# Fitting a nanobody to a Shewanella DUF2531 protein

The surface our binder covers is a patch of strands and adjoining loops on a DUF2531 family protein from Shewanella. The binder is a nanobody, with binding loops CDR1, CDR2 and CDR3. Every structure here, and every effect on binding, is estimated by computer rather than measured.

Target: MGNSLLKAGLWCFAIGLGLWGSPCLAERLRAPDFVPCGRDQLTSWQGEVFNYHRSETQLAFGVRTVDGTLEHLDIAYTLEQMRLNGGLFTLPDWKRLELSPGMLKPSVQVRVWRCDNAGAISFMIDWLE

Starting nanobody: QVQLVESGGGVVQPGRSLRLSCAASGFTLSDNYMGWYRQAPGKQRELVASIFRSGDNPYYADSVKGRFTISRDNSKNTMYLQMNSLKPEDTAVYYCAKIASIGSVDDVDVWGQGTQVTVSS

Backbone model:
């Protein structure tokens, strides 16, 4: 995507489906480049973290979403699945996010991108400070 | 065969305590995401407390935080809910559950049959 016309929301007008009130398709089309699945198979959750646990190989937590739902995951993770404020994540970045190993700062939120490719679930996790 | 059996419910006065037990069979409780739910009359079932495999940082609903404690005894394959300072608002059927490893906490693999807790004067 490189067209500035998407910011104007002009494409939504052409559809005429009553998606009025936002460049909603443009926002849905702005999934981060690091998310490796089609838009129809992609969902996201953003919000406050609960039940946080992290070891060197396992990451588990829940998300109280902005819509008030409770979602969770418990996965074996790699650093390639992590982002920090939308950017690259490195091992030392855990010290920016955690009060102590395995204890997340209360101010940190998360956005989880879940890709469901014919039942094969994968996650990309964007930590938001 | 996979089962969860709750016990420990009853009728108590406000301010008193109860301890609920959930005995698991057919699977290892500590290998799973487990929770306690409750359903008050006329309301939807809600998650009250949950515990991941590590046991670290249990979740508590705001209405019970500081009063309820979730725990487990892995040698007995049993999970507990210690309920202190009980209020009439805590009156509900309490269920233990094995929660699906991914997704909504409402996506439950196995429910127990439930145990009634009634808090009244």
């Amino acid at each position: 995507m490189g067209n500035s016309l998407l910011k104007a929301g002009l494409w939504c007008f052409a559809i005429g489906l009553g998606l009025w009130g936002s460049p909603c398709l443009a926002e849905r089309l702005r999934a981060p480049d690091f998310v490796p699945c089609g838009r129809d198979q992609l969902t996201s959750w953003q919000g406050e973290v609960f039940n946080y646990h992290r070891s060197e190989t396992q990451l588990a937590f829940g998300v109280r979403t902005v819509d008030g739902t409770l979602e969770h995951l418990d996965i074996a993770y790699t650093l390639e699945q992590m982002r920090l404020n939308g950017g690259l994540f490195t091992l030392p970045d855990w010290k920016r996010l955690e009060l102590s190993p395995g204890m997340l700062k209360p101010s940190v939120q998360v956005r989880v991108w879940r890709c469901d490719n014919a039942g094969a679930i994968s996650f990309m996790i964007d930590w938001l400070e | 065969q996979v089962q969860l059996v709750e016990s420990g419910g009853g009728v108590v006065q406000p301010g008193r305590s109860l301890r609920l037990s959930c005995a698991a069979s057919g699977f290892t409780l500590s290998d799973n995401y487990m929770g306690w739910y409750r359903q008050a009359p006329g309301k939807q079932r809600e998650l009250v407390a949950s515990i991941f495999r590590s046991g670290d940082n249990p979740y508590y609903a705001d209405s019970v935080k500081g009063r309820f404690t979730i725990s487990r005894d892995n040698s007995k394959n049993t999970m507990y809910l210690q309920m202190n300072s009980l209020k009439p608002e805590d009156t509900a059927v309490y269920y233990c559950a094995k929660i699906a490893s991914i997704g909504s906490v409402d996506d439950v693999d196995v429910w127990g049959q439930g145990t009634q807790v009634t808090v009244s004067s």

Numbering runs sequentially along each chain, not by an antibody scheme. Each mutant is built from, and compared with, the baseline: the best design so far.

## 1. Y33R and G103F

The starting nanobody cannot be placed reliably on the target, so its contacts are unknown. What do Y33R in CDR1 and G103F in CDR3 do to binding?

Prediction: They weaken it. Placement stays uncertain, and we cannot separate the added charge from the added bulk.

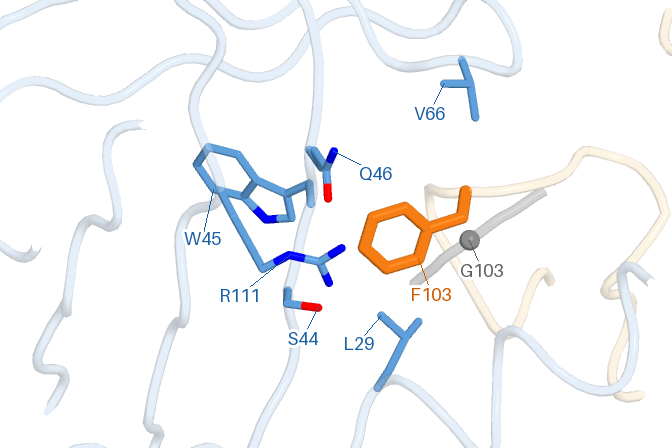
G103F with target W45, Q46, V66 and R111, showing the old residue in gray, the new in orange and the target in blue. Only one of the repeated predictions is pictured each time, with dashes for its possible hydrogen bonds; only those that persist from model to model count as bonds in the text.

## 2. S101F

We need a binder at least as good as the baseline. Does S101F, trading a small CDR3 serine for an aromatic ring, clear that bar?

Prediction: No, it falls short. There is no dependable structure to say why.

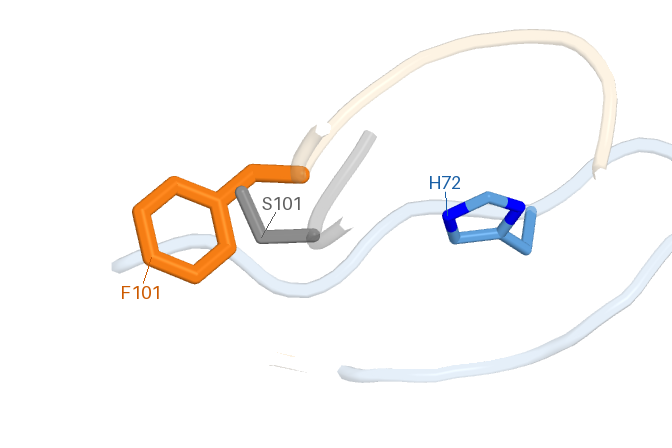
S101F beside target H72.

## 3. Y33D and D56E

Y33D puts an acid in CDR1, and D56E lengthens one in CDR2. Do they strengthen the binder's hold?

Prediction: No, binding gets weaker. With the complex still unresolved, the cause is unknown.

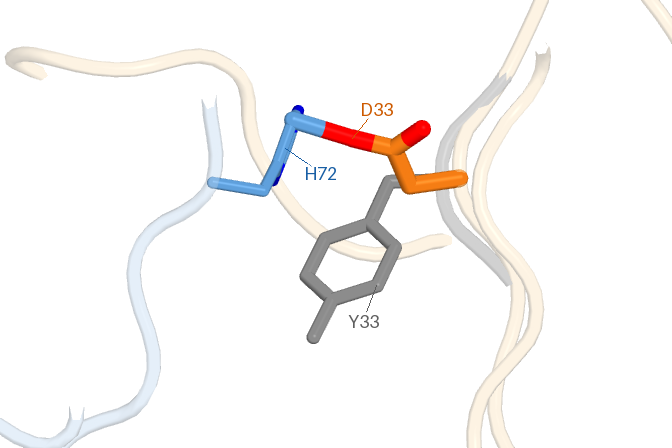
Y33D beside target H72.

## 4. S101Y and V105H

Both substitutions bring polar rings into CDR3. What do they do to binding?

Prediction: They weaken it. Again we have no trustworthy contacts to interpret.

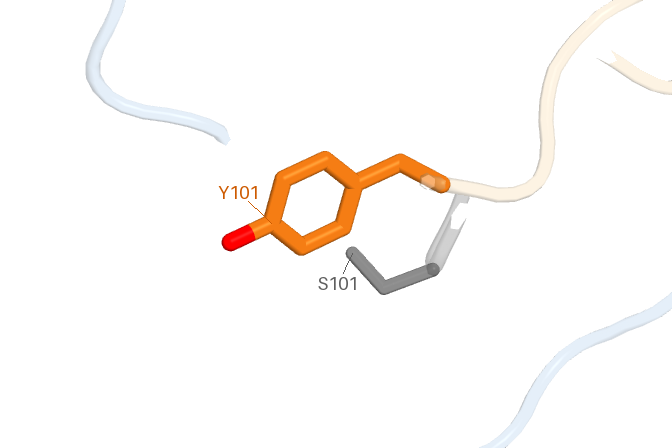
S101Y, with no target residue near enough to draw.

## 5. Y33H and Y59S

Two tyrosines, in CDR1 and CDR2, become smaller polar residues. Does this mutant at least match the baseline?

Prediction: No, it does worse. Lost hydrophobic surface may matter, but the docking is too uncertain to tell.

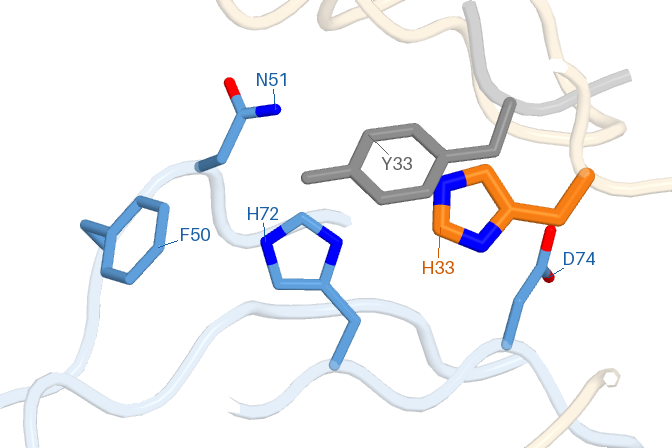
Y33H with target F50, N51, H72 and D74.

## 6. G103Q

Does giving this CDR3 glycine a glutamine side chain tighten the binder's grip?

Prediction: No, it loosens it. No clear binding mode emerges, though the loop may need glycine's flexibility or small size.

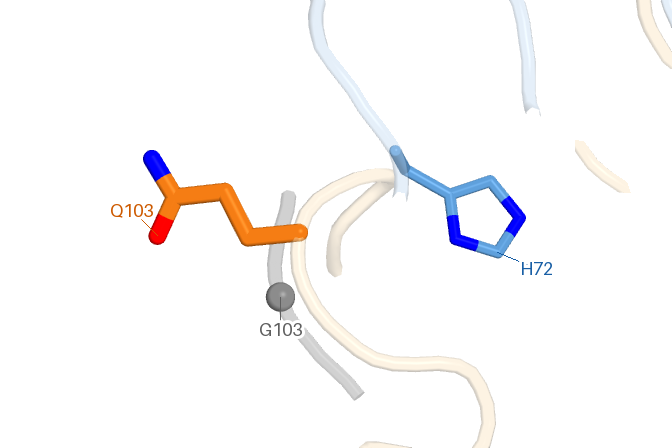
G103Q beside target H72.

## 7. S101P

Our baseline is still the starting design. What does proline in place of S101 do to binding?

Prediction: It strengthens binding, and S101P is carried forward. The nanobody can now be placed, with P101 just grazing target H72, L73 and D74. Such light contact suggests that proline helps by restricting the loop's shape, which the aromatic replacements cannot do in the same way.

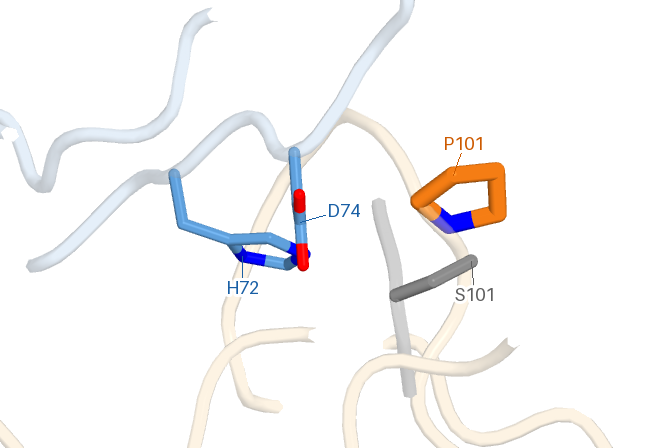
S101P with target H72 and D74.

## 8. I102R

I102 in CDR3 rests against hydrophobic target residues L73 and F123. Does an arginine here keep the binder at least level with the baseline?

Prediction: No, it falls short. Placement becomes uncertain again, perhaps because a charge is hard to accommodate in this baseline's arrangement.

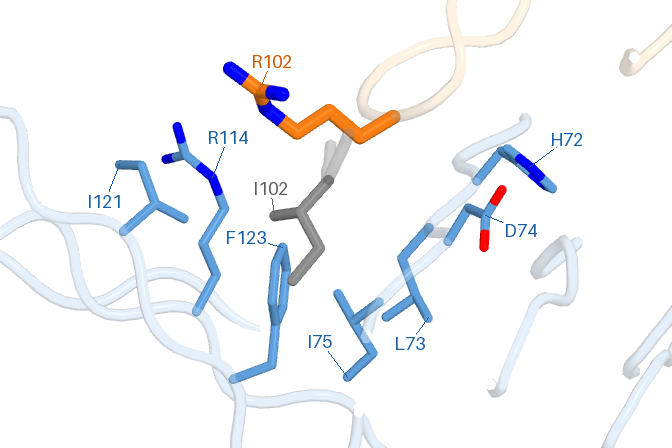
I102R with target residues including L73, D74, R114 and F123.

## 9. D56N

D56 in CDR2 hydrogen-bonds to target H53. Does its neutral counterpart, asparagine, strengthen the hold?

Prediction: Yes, greatly, and D56N joins the baseline. The nanobody shifts, and N56 lies against target M103. Binder Y33 now meets target F61 and hydrogen-bonds to the backbones of target F61 and L73.

In exchange, binder F52 leaves target F61, binder S54 leaves target H53, and binder R53 loses its salt bridge to target D74. Removing one charge apparently lets the whole interface settle better.

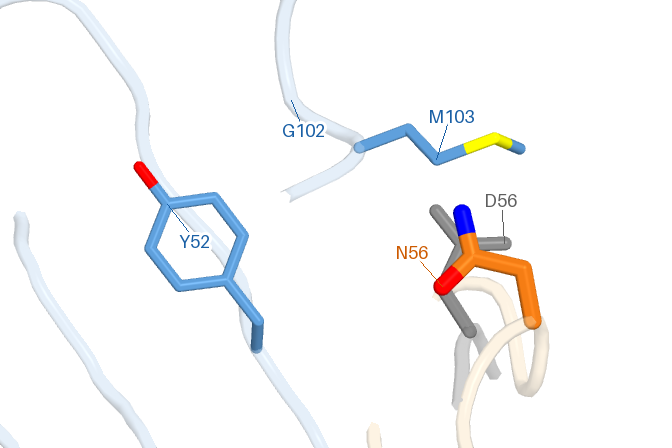
D56N with target Y52, G102 and M103.

## 10. N56Q

N56 touches target M103. What does glutamine, the same amide on a longer arm, do to binding?

Prediction: It weakens binding sharply. Q56 contacts target H53 instead, and binder F52 gains target D74. Binder Y33 loses its packing against target F61 and its hydrogen bonds to the target backbone. Neutrality alone seems insufficient at position 56: length matters too.

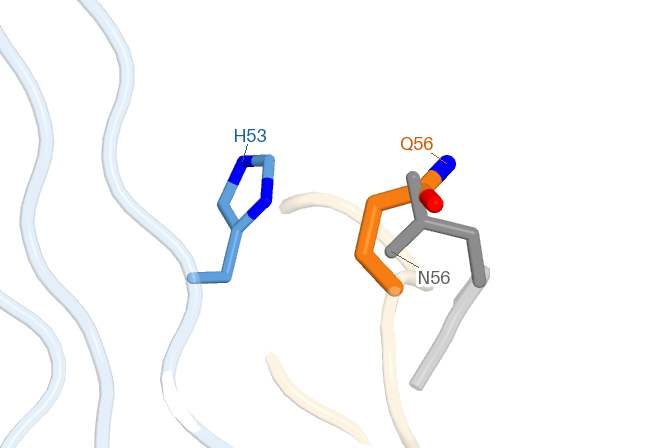
N56Q beside target H53.

## 11. I99L

I99 in CDR3 leans on target H72. Is its isomer, leucine, at least as good?

Prediction: No, it falls far short. L99 still touches H72 and binder I102 gains target L73, but binder V105 loses H72. Isoleucine's branch near the backbone may help hold CDR3 around that histidine.

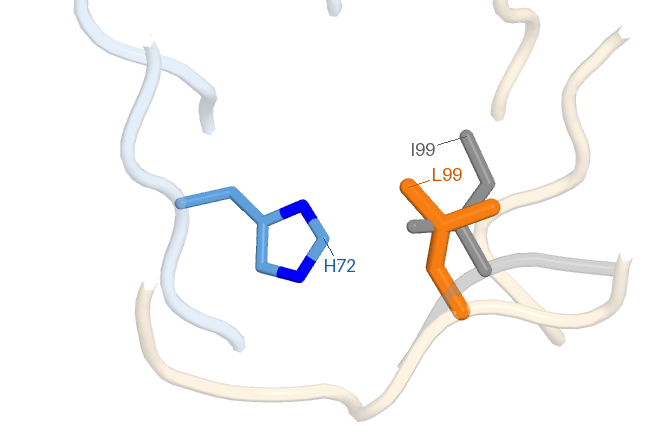
I99L beside target H72.

## 12. I102T

In this baseline, I102 only brushes target H72, D74, I75 and F123. Does the smaller, more polar threonine strengthen the hold?

Prediction: No, binding gets much weaker. The complex is no longer well defined. Such faint contacts do not readily explain so large a loss.

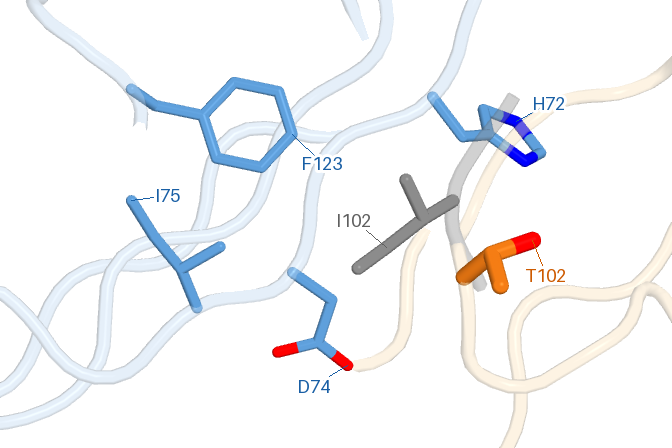
I102T, overlaid on the baseline's pose, with target H72, D74, I75 and F123.

## 13. F52I

F52 in CDR2 sits against target N51, H53 and A60, and its backbone hydrogen-bonds to N51. What does isoleucine here do to binding?

Prediction: It weakens it. I52 touches target N51, A60 and D74, and its CDR2 neighbors gain hydrogen bonds and a salt bridge. However, binder Y33, L47 and V105 lose their packing against target F61, L70 and H72, respectively. The new polar contacts apparently fail to repay the lost fit.

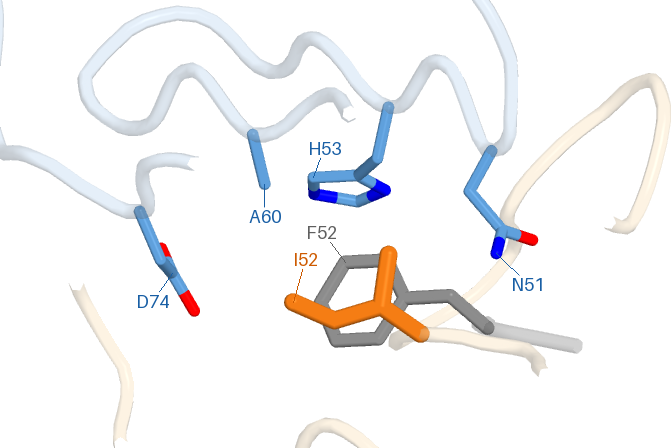
F52I with target N51, H53, A60 and D74.

## 14. A100T and P101F

The backbone of A100 hydrogen-bonds to target H72, and P101 rests on target D74. With both enlarged, does the mutant measure up to the baseline?

Prediction: No, it misses by a wide margin. Its position on the target becomes doubtful. Losing proline's constraint would fit the earlier mutants, though threonine may share the blame.

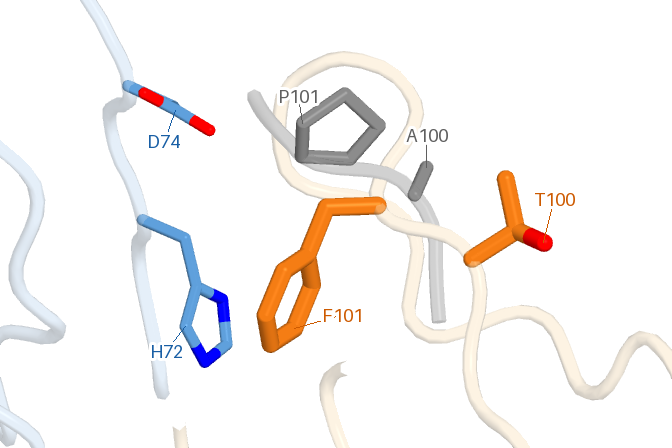
A100T and P101F with target H72 and D74.

## 15. Y33W and V105F

Y33 touches target N51, F61 and H72 and hydrogen-bonds to the target backbone. V105 contacts target L70 and H72, pairing backbones with L70. Do bulkier side chains at both sites strengthen the hold?

Prediction: No, binding gets far weaker. W33 adds target A60 and G62, F105 adds target F50 and E71, and CDR3 gains other contacts. Yet tyrosine's hydrogen bonds disappear, and binder I99 loses target H72. Crowding is plausible, and more contacts need not mean a better fit.

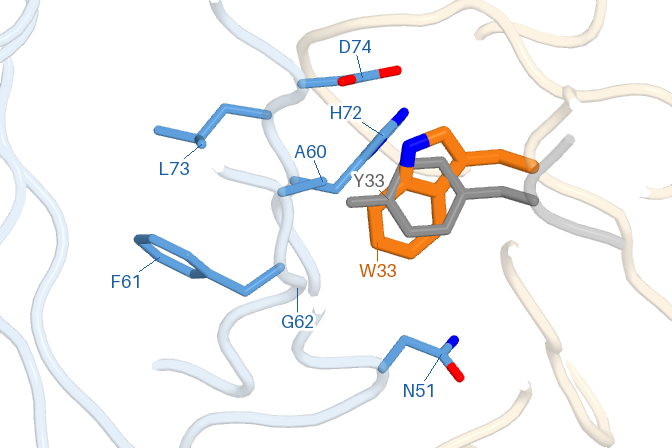
Y33W with target residues including N51, A60, F61, G62 and H72.

## 16. F52I and V105L

F52 covers target N51, H53 and A60, while V105 covers target L70 and H72. What does pairing isoleucine at 52 with leucine at 105 do to binding?

Prediction: It weakens binding greatly. I52 trades target H53 for D74, and L105 adds target F50. Binder R53 regains its salt bridge, but binder Y33 gives up its links to target F61 and L73, hydrogen-bonding to target N51 instead. Since F52I alone costs less, the larger residue at 105 probably adds to the damage.

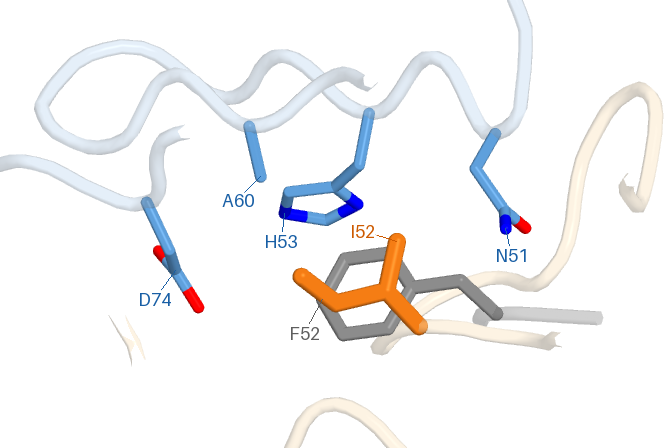
F52I in the double mutant, with target N51, H53, A60 and D74.

## 17. Y33F and I102R

Y33 lies against target N51, F61 and H72 and hydrogen-bonds to the target backbone. I102 skims target H72, D74, I75 and F123. Does removing tyrosine's hydroxyl while introducing arginine clear the baseline's bar?

Prediction: Yes, the mutant surpasses it, and both substitutions are kept. F33 retains the ring contacts and adds target A60, so the hydroxyl's bonds appear dispensable here. R102 hydrogen-bonds to the backbone of target D74 and lies against target F123, plausibly using both its polar tip and its long stem.

Arginine fares worse in mutant 8, so its value may depend on the shifted pose or on F33. Neither substitution can be credited alone.

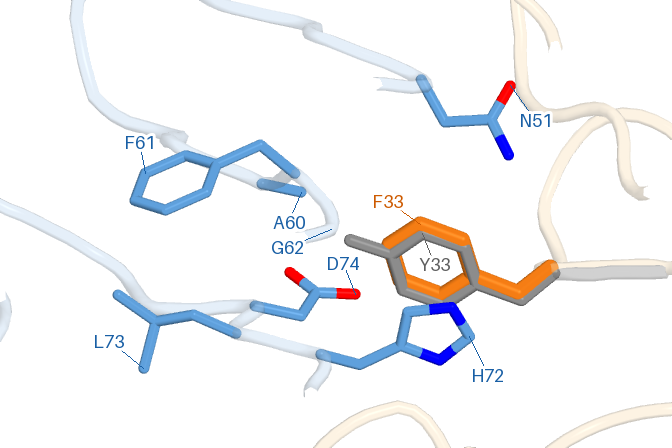
Y33F with target residues including N51, A60, F61 and H72.

## What does this target want?

The best design carries Y33F, D56N, S101P and I102R. It is predicted to bind far better than the start, through a confidently modelled interface.

Final nanobody: QVQLVESGGGVVQPGRSLRLSCAASGFTLSDNFMGWYRQAPGKQRELVASIFRSGNNPYYADSVKGRFTISRDNSKNTMYLQMNSLKPEDTAVYYCAKIAPRGSVDDVDVWGQGTQVTVSS

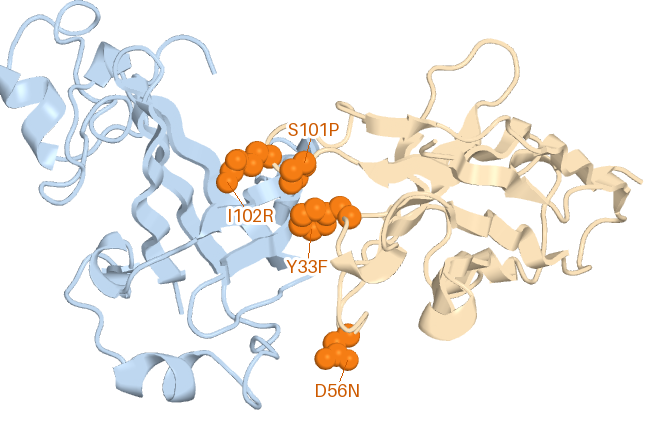
The final complex, with the target pale blue, the binder pale orange and the substituted side chains as orange spheres.

The predictions favor moderately sized aromatic rings at binder positions 33 and 52, together covering target N51, H53, A60, F61 and H72. At 56 they favor a short, neutral amide beside target M103.

In CDR3 they favor proline at 101, glycine at 103, and the β-branched I99 and V105 against target H72. This loop's backbone hydrogen-bonds along the target strand from L70 to H72. Arginine at 102 extends the contact to target D74 and F123, but is supported only alongside F33 and N56.

Other modelled contacts are never tested individually: binder L47 and Y59 against target L70, binder S50 and N57 bonding to target N51, and binder D62 pairing with target R64.

The predictions disfavor an acid or a longer amide at 56, isoleucine at 52, leucine at 99, aromatics at 101 and threonine at 102. Charge or tryptophan at 33 and extra bulk at 105 also look unfavorable, though that evidence comes only from double mutants.